The target was a bacterial four helix bundle protein. Its binding site spanned neighboring helices, a short connecting loop and the segment near the N terminus.

Target sequence: MRDDRHNYIVDLSFQVALKIVDFTEQLRQFRKFEMASQLFKSGTSIGANVREAQNAESKTDFIHKFKVAAKEAEETEYWLSLCNASASYPSPSSDLLQKIKSTILVISKIIGTSKRNIYN

Starting minibinder, 86 residues: MTLYEKIEEAAESGDLDEAISVYELIFDAFSAYYQEYERKKANGETEGMEEIEEAMRYLRDLQNEVMNLIVMIILREHAEEEAENQ

Structure prediction before any mutation:
Amino acid sequence: MRDDRHNYIVDLSFQVALKIVDFTEQLRQFRKFEMASQLFKSGTSIGANVREAQNAESKTDFIHKFKVAAKEAEETEYWLSLCNASASYPSPSSDLLQKIKSTILVISKIIGTSKRNIYN
Amino acid sequence: MTLYEKIEEAAESGDLDEAISVYELIFDAFSAYYQEYERKKANGETEGMEEIEEAMRYLRDLQNEVMNLIVMIILREHAEEEAENQ
């Protein structure tokens, strides 16, 4: 982790990944192995793709990486929503739910605005 | 106008389109340096390589600052929208 150059979306998505790691460990303690596996994969992939986008070599590569991150973030929010709605599952923290929503908002706005600026 | 001046204008305006345009403009500059970096590396050329590496680092630092500006604009606009819908 590069500590001398703060990057908010990288930090936000990393914090989401950390909270997902903790929550999936809780899911495993409750024997929710299928959900834990799905959430771990999608939730930790967000930050990986965001970080790759920060090192993109072109606008096209940047947008592609952000689109992958968006897909993973939407999937993660869906799984978290299922856990939050089901009496059978432990509920994710309100902080994790808020952070995933913020992540989706930021990524989606960047993608949407970038498409409009392509032919500027 | 310099990239630094464009960043300052985007920060002052708080305009998301402007900030993203600056971010993308930095890609064009970085890509030009990266292509030259790769050409020199493939040919074993060493002259001028450190200057190219410094330019790429500088451009990545600027991109990082502009990304943070972009995020601030998005979150501020969202907070304003939330306040208007109460």

All complexes were modeled, so structures and binding outcomes alike were predictions rather than measurements.

Binder helix 2 lay against the target's A56–S58 loop, K59, F62 and T113, while helix 3 reached the target's R5–I9 and L105–I110 stretches. Each variant carried substitutions in the binder and was compared with the baseline, the best design up to that point.

## Variant 1: I20→F

In the I20→F variant, predicted binding was about as strong as in the baseline. On helix 2, isoleucine had touched target T113 and S114. The ring added target I110, but binder M67 and I70 lost that same residue, suggesting that contact was merely redistributed.

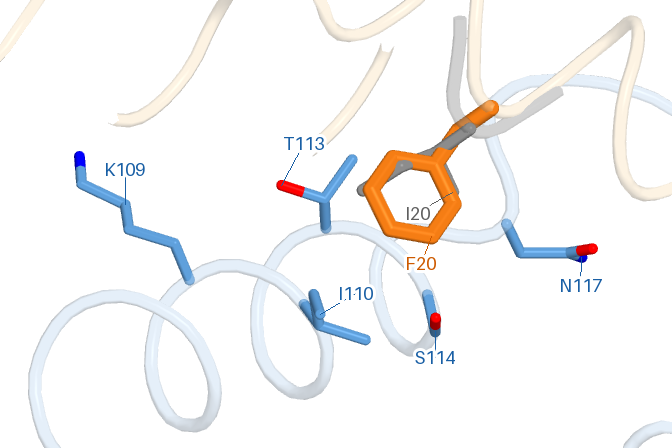
I20→F near target I110, T113 and S114, with the old side chain gray, the new one orange and target residues blue. The close-ups each come from a single predicted structure, whose polar contacts are dashed; the text goes by what most predictions agree on, which may be fewer bonds.

## Variant 2: M67→F

The M67→F substitution greatly decreased predicted affinity. Methionine on helix 3 had nestled among the hydrophobic target residues I9, F62 and I110. A rigid ring may have fitted less readily, although the complex could not be modeled reliably.

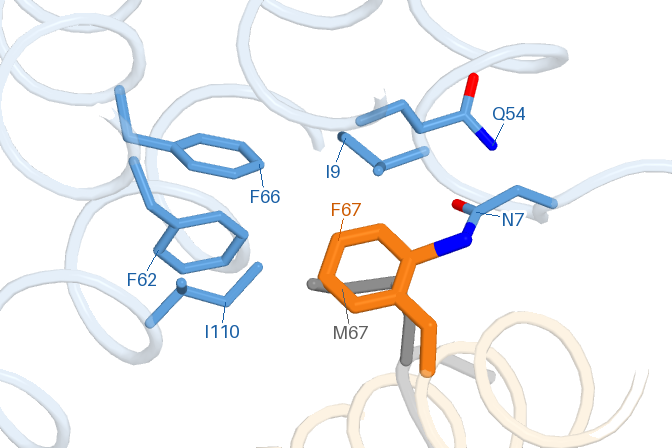
M67→F near target I9, F62 and I110.

## Variant 3: I20→Y

Due to I20→Y, the modeled interaction was undermined. Tyrosine kept target T113 and S114 and reached F62 and N117. However, binder M67 and I70 again lost target I110, and binder R60 lost its hydrogen bond to target A56. The larger side chain apparently cost more elsewhere than it gained locally.

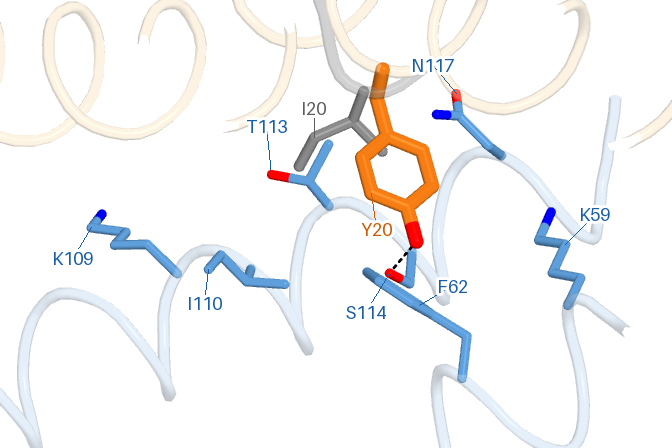
I20→Y near target F62, T113, S114 and N117.

## Variant 4: F27→Y

With F27→Y in place, predicted binding was far weaker than for the baseline. Phenylalanine on helix 2 had rested against target A56 through K59 and F62. Burying a hydroxyl there may have been costly, but no dependable structure emerged to show this.

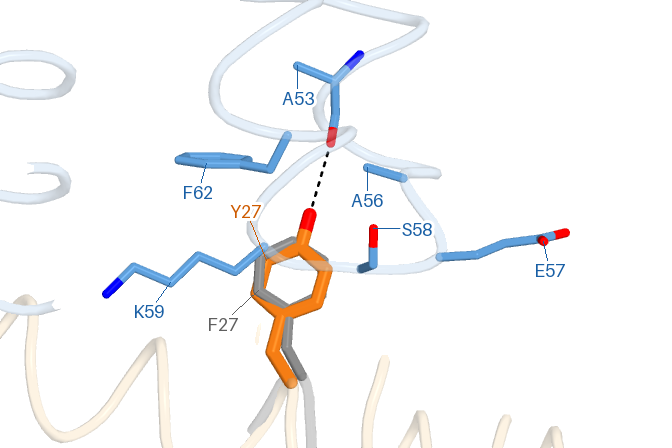
F27→Y near target A56, E57, K59 and F62.

## Variant 5: L75→F

In the L75→F variant, predicted binding was stronger, and this became the baseline. Leucine on helix 3 had touched only target V106. Phenylalanine also covered S102 and L105, plausibly burying more of that target helix.

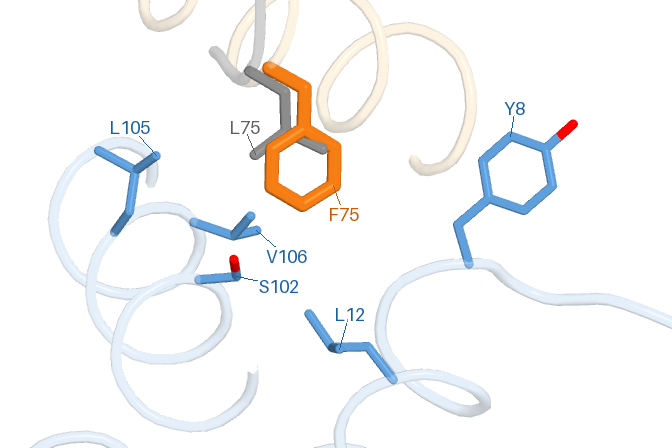
L75→F near target S102, L105 and V106.

## Variant 6: N68→V

The N68→V substitution sharply decreased computed affinity. Asparagine on helix 3 had hydrogen-bonded to the backbone of target H6 and Y8 and leaned against Y8. Valine, lacking a polar side chain, only grazed H6, which probably explained the loss.

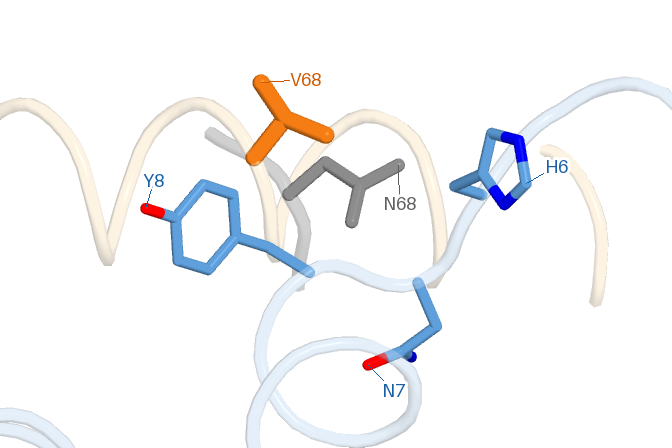
N68→V near target H6, N7 and Y8.

## Variant 7: F27→L

Due to F27→L, the modeled interaction was reinforced, and leucine was carried forward. It kept target K59 and F62 but released the adjacent loop, while binder S31 and Q63 gained hydrogen bonds to the backbone of target E57 and Q54, respectively. A smaller hydrophobic residue may have let these polar groups approach.

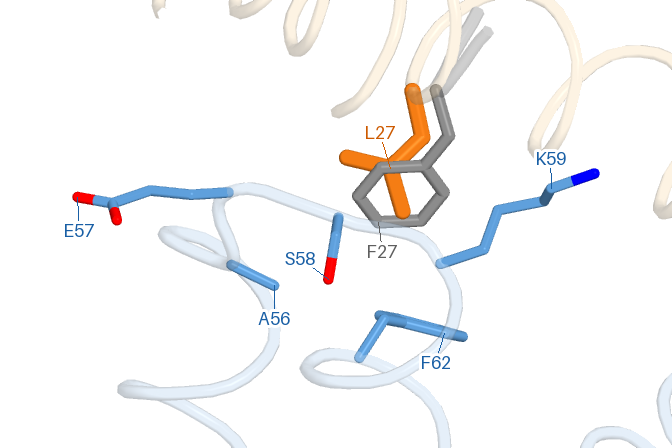
F27→L near target E57, K59 and F62.

## Variant 8: I20→R/F30→W/N68→E

With I20→R/F30→W/N68→E in place, predicted binding was far weaker, and the binder sat differently on the target. Arginine left target T113 for L18 and a salt bridge with D22. Position 30 on helix 2 went from brushing target A56 to brushing N7, and glutamate lacked asparagine's bonds to the target backbone. No single substitution could be blamed.

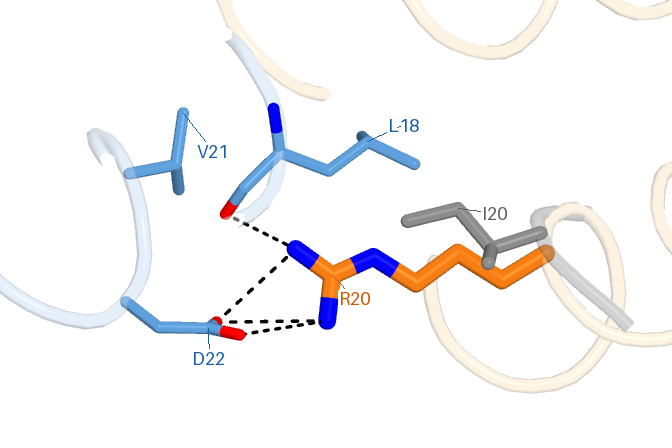
I20→R near target L18, V21 and D22, with the old binder laid onto the new pose.

## Variant 9: E24→M/Y34→R/F75→L

In the E24→M/Y34→R/F75→L variant, predicted binding was stronger, and all three substitutions entered the baseline. On helix 2, glutamate had touched target K59 and hydrogen-bonded to S114. Methionine contacted both, plus F62, N117 and I118, a partly hydrophobic surface seemingly suited to a long nonpolar chain. Farther along, arginine replaced tyrosine's hydrogen bond to target E57 with a salt bridge. The restored leucine gave up target S102 and L105. This comparison could not separate their effects.

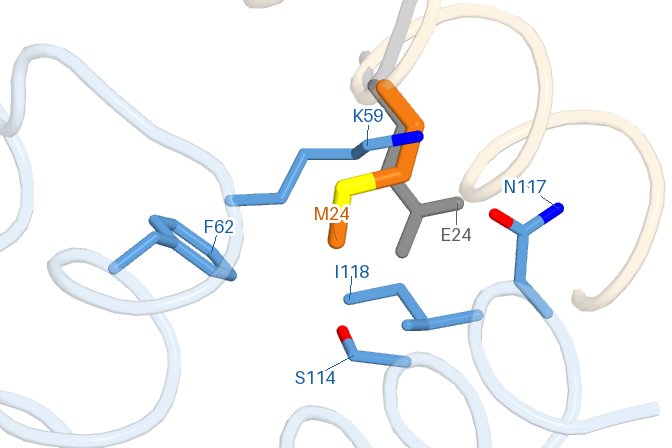
E24→M near target K59, F62, S114, N117 and I118.

## Variant 10: M67→W

The M67→W substitution greatly decreased predicted affinity. Tryptophan retained target I9, F62 and F66 and hydrogen-bonded to N7, but lost I110. Binder N64 lost its own bond to target N7, and binder M24 lost target I118, suggesting that the bulky ring disturbed the wider fit.

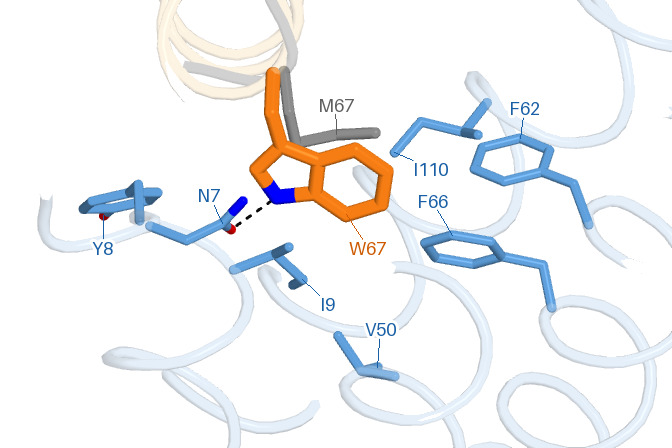
M67→W near target N7, I9, F62, F66 and I110.

## Variant 11: N68→Y

Due to N68→Y, the computed interaction was undermined. Tyrosine still lay against target Y8 but bonded to neither the H6 nor the Y8 backbone. Aromatic contact apparently could not replace those hydrogen bonds.

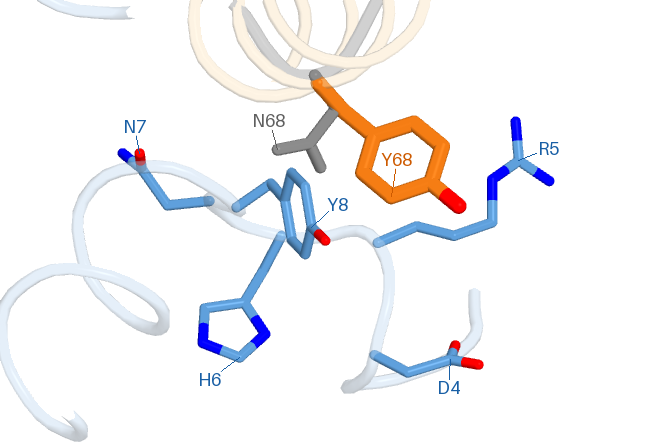
N68→Y near target H6, N7 and Y8.

## Variant 12: R34→Y

With R34→Y in place, predicted binding was about the same, and the baseline kept arginine. Tyrosine remained against target E57, exchanging the salt bridge for a hydrogen bond. The charge thus seemed dispensable, leaving M24 the likeliest source of variant 9's gain, though it was never tested alone.

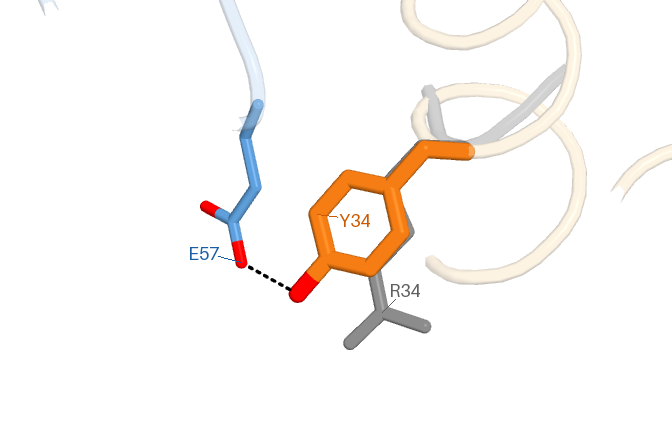
R34→Y beside target E57.

## Variant 13: E65→D

In the E65→D variant, predicted binding roughly matched the baseline, which was retained. The shorter acid on helix 3 lost the salt bridge to target R5, but binder D61 formed one instead, probably compensating.

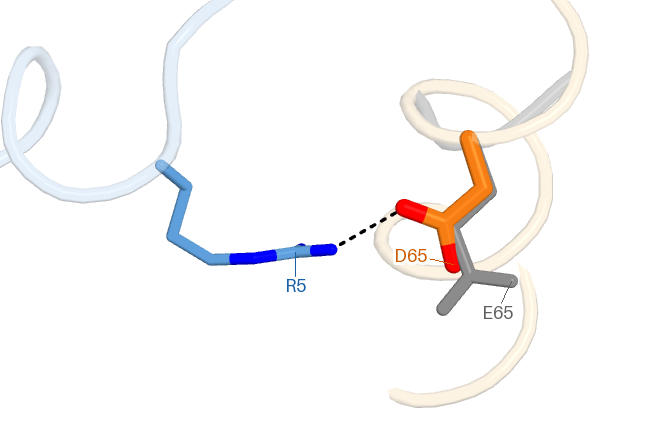
E65→D near target R5.

## Variant 14: D61→A/Q63→L/M67→F

Together, the helix 3 substitutions D61→A/Q63→L/M67→F decreased predicted affinity. The first two removed only marginal contacts with target R5 and Q54. Phenylalanine kept methionine's partners and added target Q54, yet binder N64 and N68 lost hydrogen bonds to target N7 and Y8, respectively. Variant 2 made the ring a plausible cause, without isolating it here.

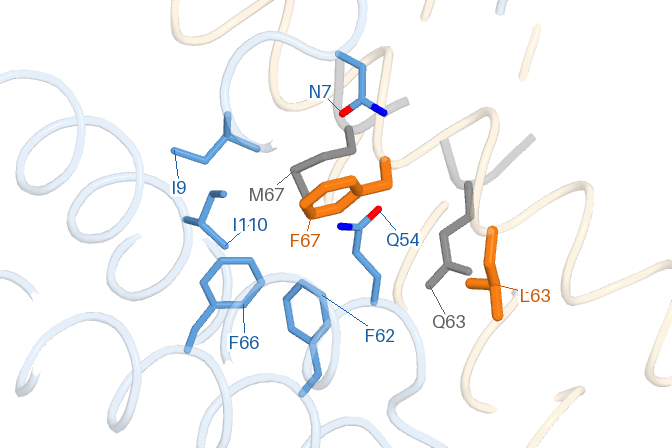
M67→F and Q63→L near target N7, I9, Q54 and F62.

## Variant 15: D17→G/M24→V/E65→G

Due to D17→G/M24→V/E65→G, the modeled interaction was severely undermined. The glycines removed salt bridges to target R116 and R5, although the backbone of binder G17, on helix 2, bonded to target N117. Of methionine's partners, the short valine reached only target K59. Lost packing, lost charge pairs and glycine's tendency to loosen helices could all have contributed.

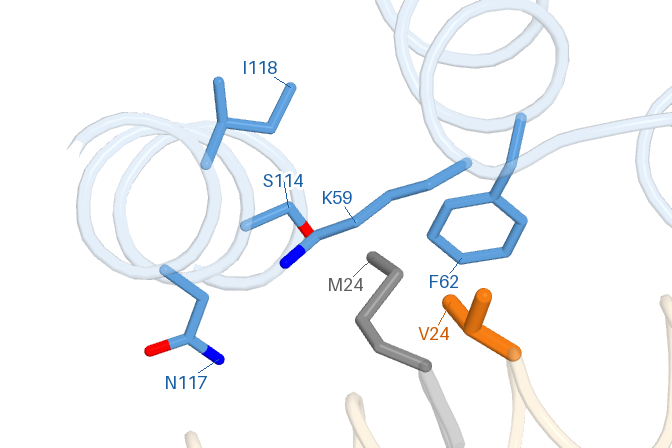
M24→V near target K59, F62, S114 and I118.

## Variant 16: L27→R/N68→S/I74→Y

With L27→R/N68→S/I74→Y in place, predicted binding was far weaker. Leucine had adjoined the target's positively charged K59, asparagine had held its backbone, and isoleucine on helix 3 had met its L105, V106 and K109. Repulsion, shorter reach and crowding were all possible, but the model was too uncertain to supply new contacts.

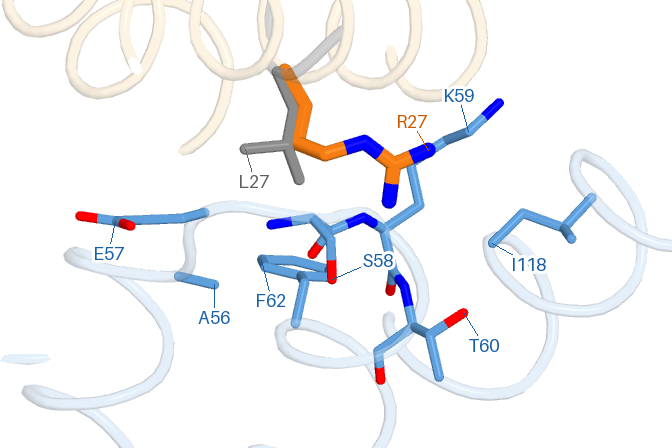
L27→R near target E57, K59 and F62, with the variant laid onto the earlier design's pose.

## Variant 17: N68→H

In the N68→H variant, predicted binding was about as strong as in the baseline, which kept asparagine. Histidine lost the bond to target H6 but touched N7 and preserved the bond to the Y8 backbone. It was the only replacement here seen to keep either bond, which may explain why it was tolerated.

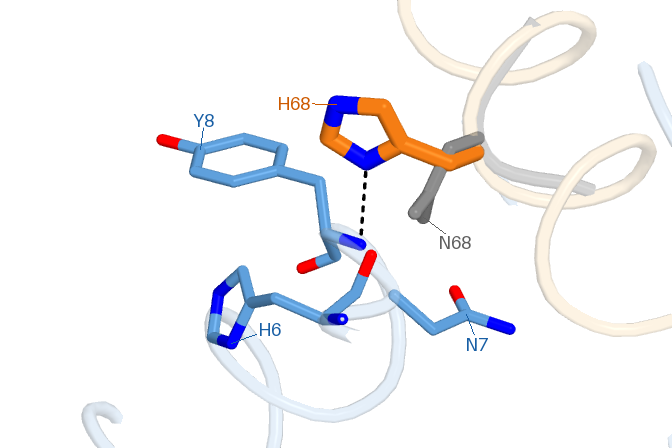
N68→H near target H6, N7 and Y8.

## What the predictions favored

The best design was variant 9: MTLYEKIEEAAESGDLDEAISVYMLILDAFSAYRQEYERKKANGETEGMEEIEEAMRYLRDLQNEVMNLIVMIILREHAEEEAENQ

It differed from the start by E24→M/F27→L/Y34→R and was predicted to bind far better.

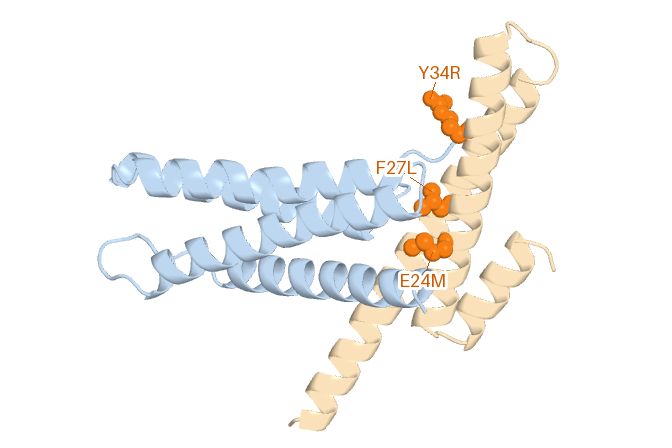
The final complex, with the target pale blue, the binder pale orange and side chains that differ from the start as orange spheres.

The predictions favored nonaromatic hydrophobic side chains at three binder positions around target F62: methionine at 24, leucine at 27 and methionine at 67. Beside them, position 68 needed a side chain that hydrogen-bonded to the target backbone, either asparagine or histidine. Arginine or tyrosine at 34 served equally against target E57, and an acid at 61 or 65 could pair with target R5. Hydrophobic residues at 71, 74 and 75 covered target V106. Phenylalanine at 75 helped when tested alone, although the best design carried leucine.

The predictions disfavored aromatic rings at binder position 67, tyrosine at 20 or 27, and valine or tyrosine at 68, where contact without a hydrogen bond to the target backbone appeared insufficient.